User: The target is an SRPBCC family protein from the Terrabacteria group.

Target sequence: MAYSALYTVTVRVPQPKLFDYVADVSRHGEWGSADDKMKATAEKPGAPAVGARYKAEGILNGKLNASTVTITALDSPKRFAFDAEDANSVFHHEFIFSPSDGATRVERHVSMTRGPFYFPLVLAIFKGTVQKNYSGAMENLKAKMESGPSS

Starting minibinder: DEEEVDEEIIEVLKEAGVDEDDPYYDLLFLALLQYIKNNPDATKSDLKDLIKAVYSIIKEYGFTGDEIKEIYEILKKNKLNSFFFFFYFP

Computed backbone of the complex, before any changes:
Amino acid sequence: MAYSALYTVTVRVPQPKLFDYVADVSRHGEWGSADDKMKATAEKPGAPAVGARYKAEGILNGKLNASTVTITALDSPKRFAFDAEDANSVFHHEFIFSPSDGATRVERHVSMTRGPFYFPLVLAIFKGTVQKNYSGAMENLKAKMESGPSS
Amino acid sequence: DEEEVDEEIIEVLKEAGVDEDDPYYDLLFLALLQYIKNNPDATKSDLKDLIKAVYSIIKEYGFTGDEIKEIYEILKKNKLNSFFFFFYFP
Repeated sequence: MAYSALYTVTVRVPQPKLFDYVADVSRHGEWGSADDKMKATAEKPGAPAVGARYKAEGILNGKLNASTVTITALDSPKRFAFDAEDANSVFHHEFIFSPSDGATRVERHVSMTRGPFYFPLVLAIFKGTVQKNYSGAMENLKAKMESGPSS
Repeated sequence: DEEEVDEEIIEVLKEAGVDEDDPYYDLLFLALLQYIKNNPDATKSDLKDLIKAVYSIIKEYGFTGDEIKEIYEILKKNKLNSFFFFFYFP
């Protein structure tokens, strides 16, 4: 079963700075959810590296949910990728960074590499919500970086 | 408000030619309910498009009656929490 989506923003900061922020999965809770309901914790301390694992957690319907995030590519400052895995699915995320008129364009490609047989029906029901959530997260990233990376 | 949503779903299913005896009626009802919950601005046209999409997906993938029953239970019990965590949070 195939699923892929693309989300793009242009952010008025230098490309290496945007790359370093996005590649720090432990900071994804600062921008990676439209509602600031997520946190990601490294399984062991250290800088981002291919194979580094994070527990991404959030509350949905009053229950704690978690997935394992594993960095799969870290080609600074051009390409960052990770897999997010839970019991039913694996989603691959790939961030491609490029220059754009003195700013940085970042493209987030999301695809499903493993999923349940019923995923097409789930997607048909929830596609609008999913698109809103990811678009919101990318706009949060833009707002955060354009106001200052330490805030 | 809950009763108004149920009445809208019943009306849309009737307008789409979906009889209460249709083997997918309960699944379609629940799919529409979940869709409205997640898309409060949905129109009747959007709901009818979802009905068509569900039939098209079932036909394309050839889901068995047991698979349809499994999907219904997943949606009914909202057991998509961990699956939706990915949709909302990574």

Model: Every structure and binding outcome here is computed; nothing is measured.

User: The first round makes four binder substitutions: V54L, S82G, F86N and Y88G. Beforehand, Val54 touches target Leu121, and Ser82's backbone hydrogen-bonds to target Asn65. Phe86 rests on target Ala84 and Phe91, its backbone bonding to Tyr134, while Tyr88 meets target Leu60, Thr129 and Asn133. Is this variant a gain or a loss for binding?

Model: A predicted gain, so it becomes the incumbent. Binder Asn86 hydrogen-bonds to target Ser67 and Ser89 and the backbones of Ala84 and Ser89. Leu54 keeps the contact with target Leu121, and both glycines only graze the target. Asparagine may satisfy polar groups that a phenyl ring cannot, but no single substitution can take the credit.

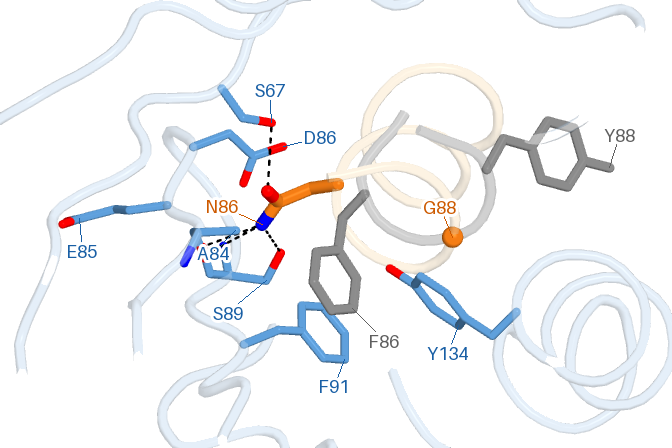
F86N and Y88G near target Ser67, Ala84, Ser89 and Tyr134, with old side chains gray, new ones orange and target residues blue. Here and below, any dashes link polar atoms that lie close in one sampled model; the text counts only contacts that most of the models share.

User: Binder Asn38, in helix 2, touches target Phe126. Is N38Q a help, a hindrance or neither?

Model: Neither, by the prediction, and the incumbent stays. Gln38 also touches target Phe126, while binder Gln34 loses target Ile125 and Phe126. The two amides seem to serve about equally.

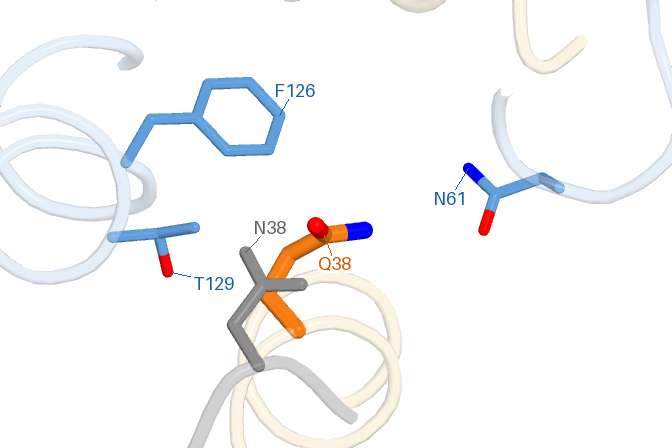
N38Q beside target Asn61, Phe126 and Thr129.

User: Binder Phe83, in helix 5, lies against target Ser89, Phe91, Pro116 and Val122. After F83W, does the binder bind more or less avidly?

Model: Modelled binding looks about unchanged, so Phe83 remains. Tryptophan trades target Ser89 for Phe119 and keeps the rest, suggesting that this largely nonpolar site accepts either ring.

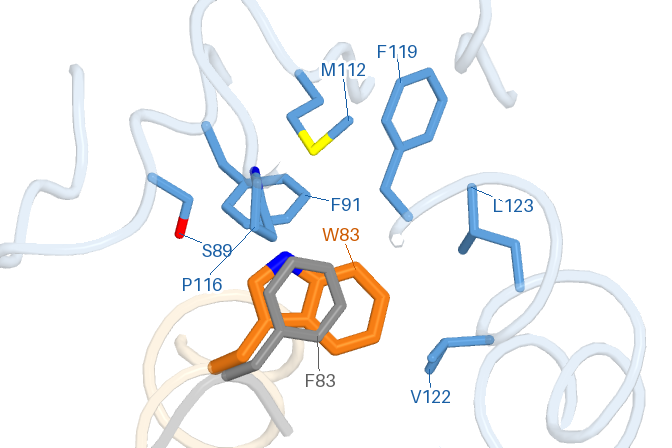
F83W among target Phe91, Pro116, Phe119 and Val122.

User: Binder Phe87, in the terminal loop, touches target Tyr3, Phe91, Leu123 and Val130, with a backbone hydrogen bond to Tyr134. Is F87L a gain or a loss?

Model: A computed gain, and it joins the incumbent. Leucine gives up target Tyr3 and Leu123 but keeps Phe91 and Val130, and now leans on Tyr134 as well as bonding to it. A smaller hydrophobic side chain may seat the loop more comfortably.

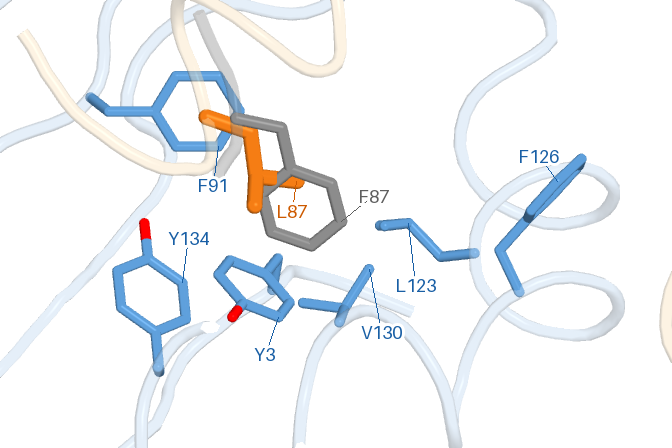
F87L among target Tyr3, Phe91, Val130 and Tyr134.

User: Binder Ile57, in helix 3, sits on target Pro120 and Leu121. What is your verdict on I57Y?

Model: A large predicted hindrance, so it is dropped. Tyrosine keeps both contacts, reaches target Met1 and hydrogen-bonds to the backbone of target Phe117, but binder Tyr61 loses target Phe119 and Pro120. The site may depend on isoleucine's compact, branched shape.

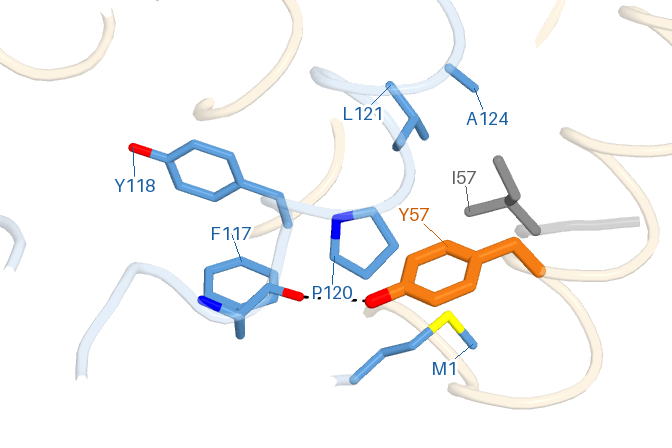
I57Y near target Met1, Phe117, Pro120 and Leu121.

User: Binder Phe84, in helix 5, nestles against target Val122, Phe126 and Val130. Is binding tighter or weaker after F84Y?

Model: Far weaker, as modelled, and the incumbent stands. The binder shifts on the target: Tyr84 meets target Lys63, and binder Phe85 picks up target Tyr118, Phe119 and Val122. The original greasy patch probably has no partner for a hydroxyl.

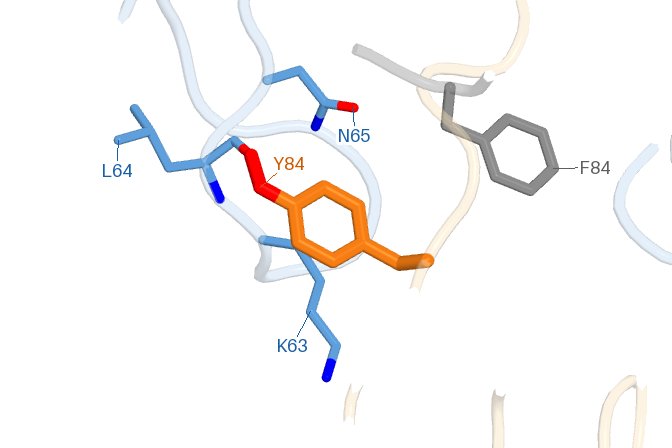
F84Y near target Lys63, Leu64 and Asn65, with the old binder laid onto the new pose.

User: Binder Leu50, in helix 3, only brushes target Ala124 and Ile125. Is L50W a gain or a loss?

Model: A large predicted loss, so leucine stays. Tryptophan merely grazes target Ile125, while binder Leu54 loses target Leu121 and binder Ile57 loses target Pro120. Leucine's size may matter for positioning the helix.

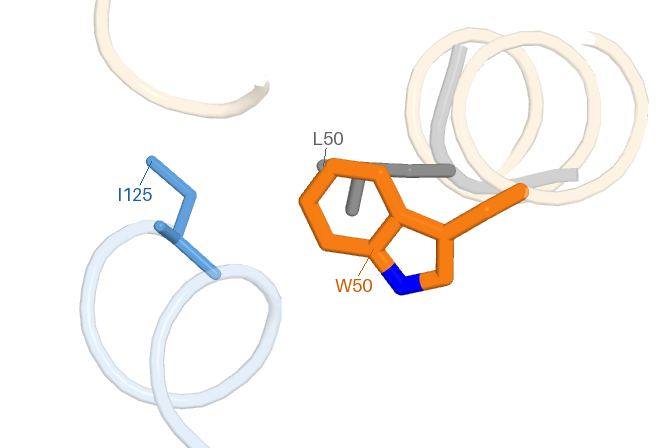
L50W beside target Ile125, with the old binder superposed on the new pose.

User: Pro90, at the binder's C-terminus, touches target Val69 and Ala84. Does P90V help or hinder?

Model: It is predicted to help and enters the incumbent. Valine rests on target Ala56 and Ala84, and its backbone hydrogen-bonds to target Arg108 and Tyr134. Binder Phe89 also gains target Ser33 and Asn133. Removing proline's ring plausibly frees the backbone to reach these partners.

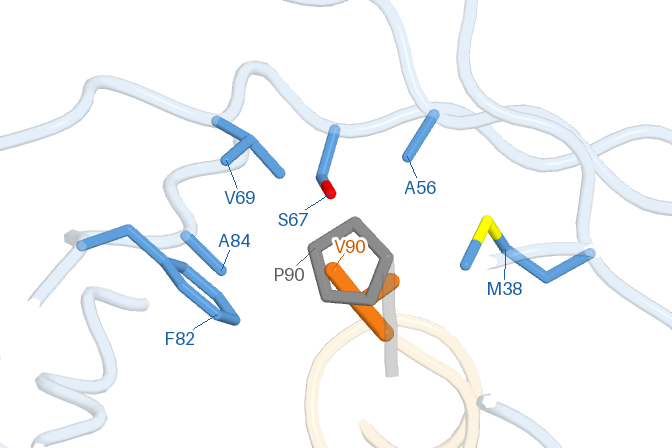
P90V among target Ala56, Val69, Phe82 and Ala84.

User: Binder Asn78, in the loop before helix 5, lightly touches target Asn61. After N78S, is binding more or less avid?

Model: Less avid in the prediction, so it is not kept. Serine has no lasting target contact, though binder Asn86 gains a hydrogen bond to the backbone of target Glu85. The contacts explain little; asparagine may help shape the loop.

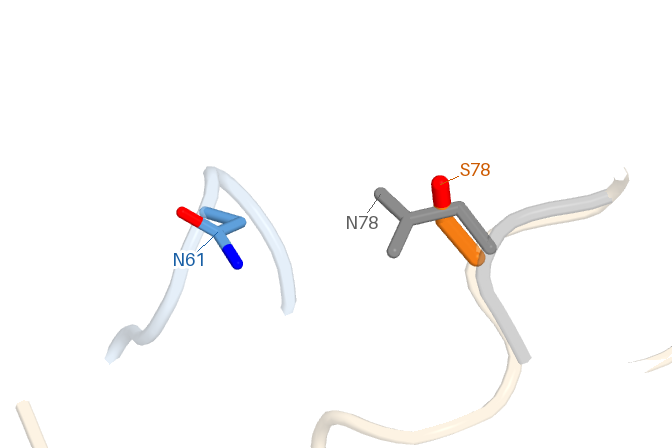
N78S beside target Asn61.

User: F84S replaces the binder ring lying on target Val122, Phe126 and Val130. Gain or loss?

Model: A large computed loss, and Phe84 stays. Serine only skims target Asn65 and Asp86, while binder Phe83 picks up target Phe126. As with tyrosine, the residue leaves the patch, which seems to need a wholly nonpolar side chain.

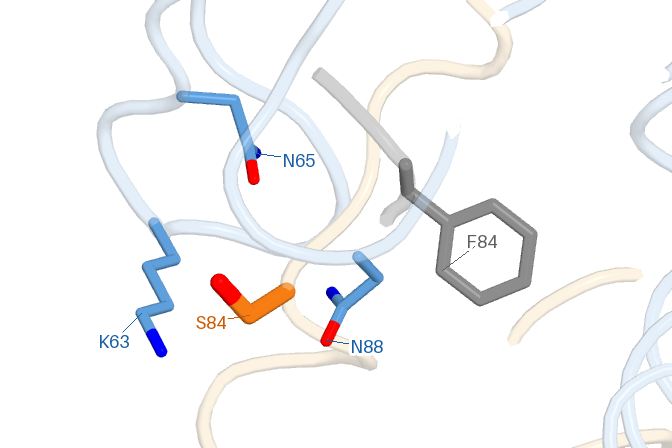
F84S near target Lys63, Asn65 and Asn88, with the old binder overlaid on the new pose.

User: In the current incumbent, Leu50 rests on target Ala124. Is L50G a help or a hindrance?

Model: A severe hindrance, as predicted binding goes, so it is discarded. Glycine has no steady contact, binder Leu54 and Ile71 both lose target Leu121, and binder Val90 loses its bond to target Arg108. Glycine can loosen helices, and together with tryptophan's result this suggests that a medium-sized side chain supports the packing here.

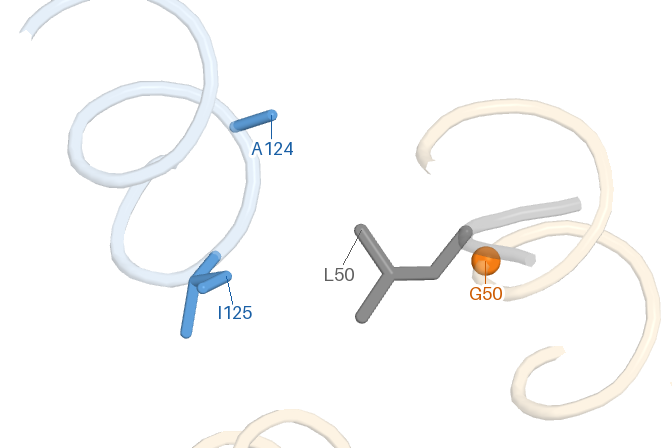
L50G beside target Ala124 and Ile125.

User: I57E changes the binder isoleucine on target Pro120 and Leu121. Does the binder hold on more or less tightly?

Model: Much less tightly, the model suggests, and the incumbent is unchanged. Glutamate leaves both partners for target Ala124. A charged group is probably a poor match for that hydrocarbon surface.

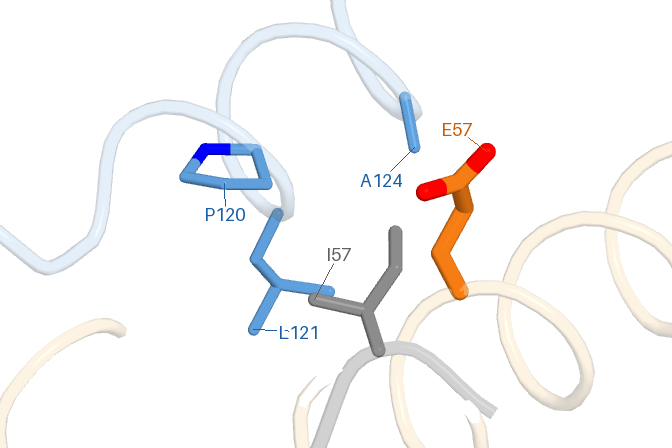
I57E near target Pro120, Leu121 and Ala124.

User: Binder Asn78 has its faint contact with target Asn61. Is N78T a gain or a loss?

Model: A predicted loss, so asparagine remains. Threonine makes no stable contact. Farther along, binder Val90's backbone swaps target Arg108 for His28, and binder Gly88's bonds to target Asn133. An altered loop shape could again be responsible.

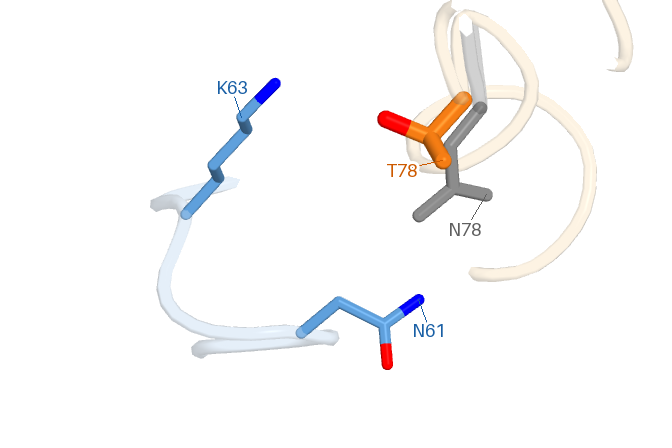
N78T near target Asn61 and Lys63.

User: What is the verdict on I57M, where the binder's isoleucine meets target Pro120 and Leu121?

Model: A major hindrance to modelled binding, and it is set aside. Methionine touches the same residues, so the contacts do not explain it. With tyrosine and glutamate also faring badly, isoleucine's shape seems to matter beyond its hydrophobicity.

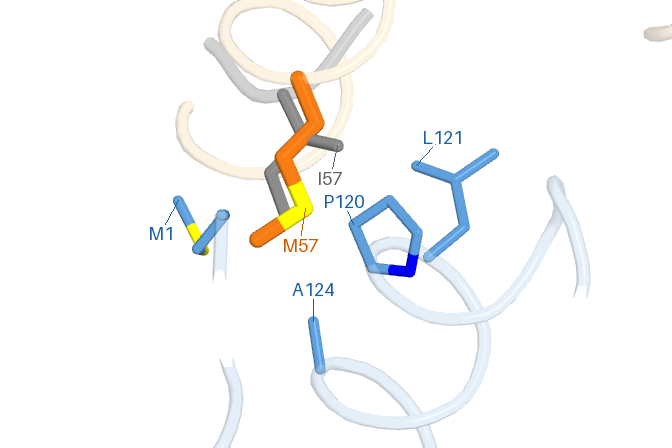
I57M near target Met1, Pro120, Leu121 and Ala124.

User: N78L replaces the binder asparagine that grazes target Asn61. Is binding stronger or weaker?

Model: It is expected to be far weaker, so the incumbent holds. Leucine finds no steady partner, and binder Val90 loses target Ala56 and Arg108. Asparagine adopts turn conformations that many residues disfavor, which might account for all three results here.

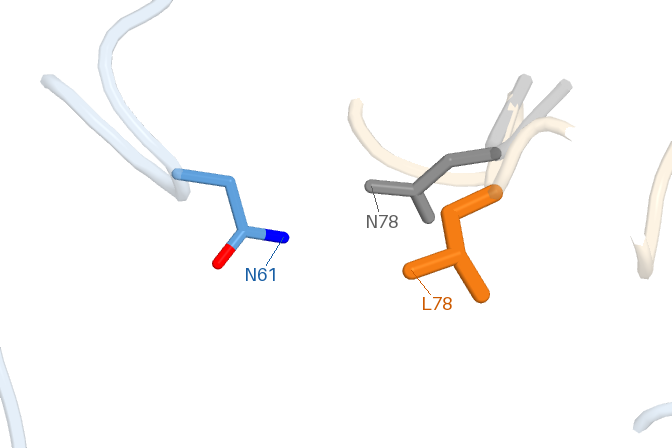
N78L beside target Asn61.

User: Binder Phe85, in helix 5, covers target Met38 and the strand residues Ala56, Glu57, Gly58, Asn65 and Ala66. Is F85M a gain or a loss?

Model: A large predicted loss, so Phe85 is retained. Methionine keeps target Ala56 through Gly58 and adds Leu60, but loses Met38, Asn65 and Ala66. Binder Asn86's hydrogen bonds also rearrange. A flat ring probably covers these strands better than a flexible chain.

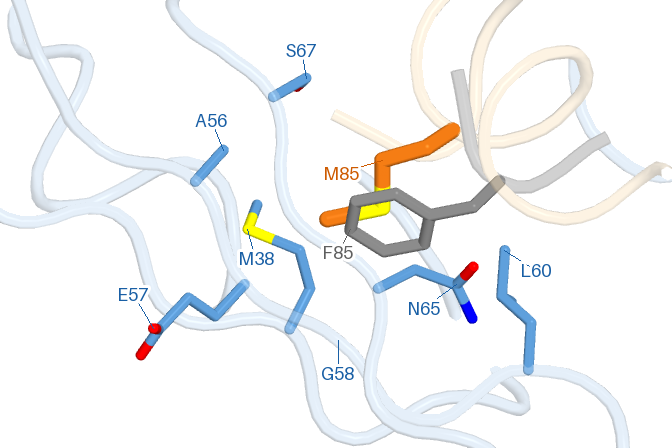
F85M among target Met38, Ala56, Gly58, Leu60 and Asn65.

User: Which design is best overall?

Model: The one carrying V54L, S82G, F86N, F87L, Y88G and P90V. It is predicted to bind far better than the start, with a confidently modelled interface.

Final sequence: DEEEVDEEIIEVLKEAGVDEDDPYYDLLFLALLQYIKNNPDATKSDLKDLIKALYSIIKEYGFTGDEIKEIYEILKKNKLNGFFFNLGFV

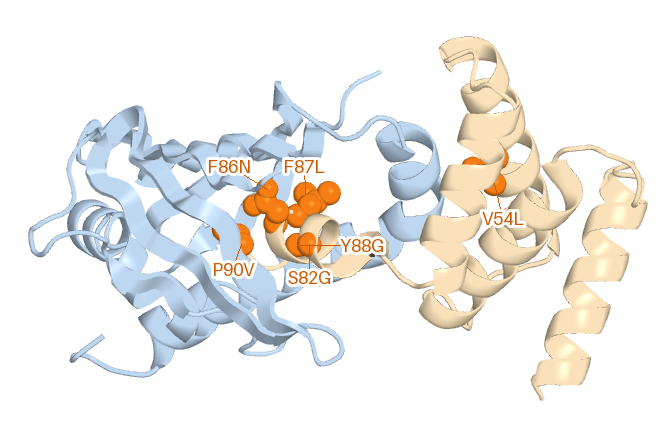
The final complex, with the target pale blue, the binder pale orange and side chains that differ from the start as orange spheres.

User: What does this target want from a binder?

Model: The predictions favor nonpolar cover over target Phe117 through Phe126, supplied by binder residues including Leu54, Ile57, Tyr61, Phe63, Ile71, Leu75 and Leu80. Shape appears to count: isoleucine is preferred at binder position 57 and leucine at 50.

The binder's C-terminal stretch carries much of the remaining interface. There the predictions favor either phenylalanine or tryptophan at 83, phenylalanine at 84 and 85, leucine at 87 and valine at 90. Asn86 hydrogen-bonds to the target's strands, though its benefit is seen only together with Leu54, Gly82 and Gly88.

They disfavor a hydroxyl at binder position 84, methionine at 85, very large or very small residues at 50, and aromatic, charged or flexible replacements at 57. They also favor keeping binder Asn78, even though it hardly meets the target.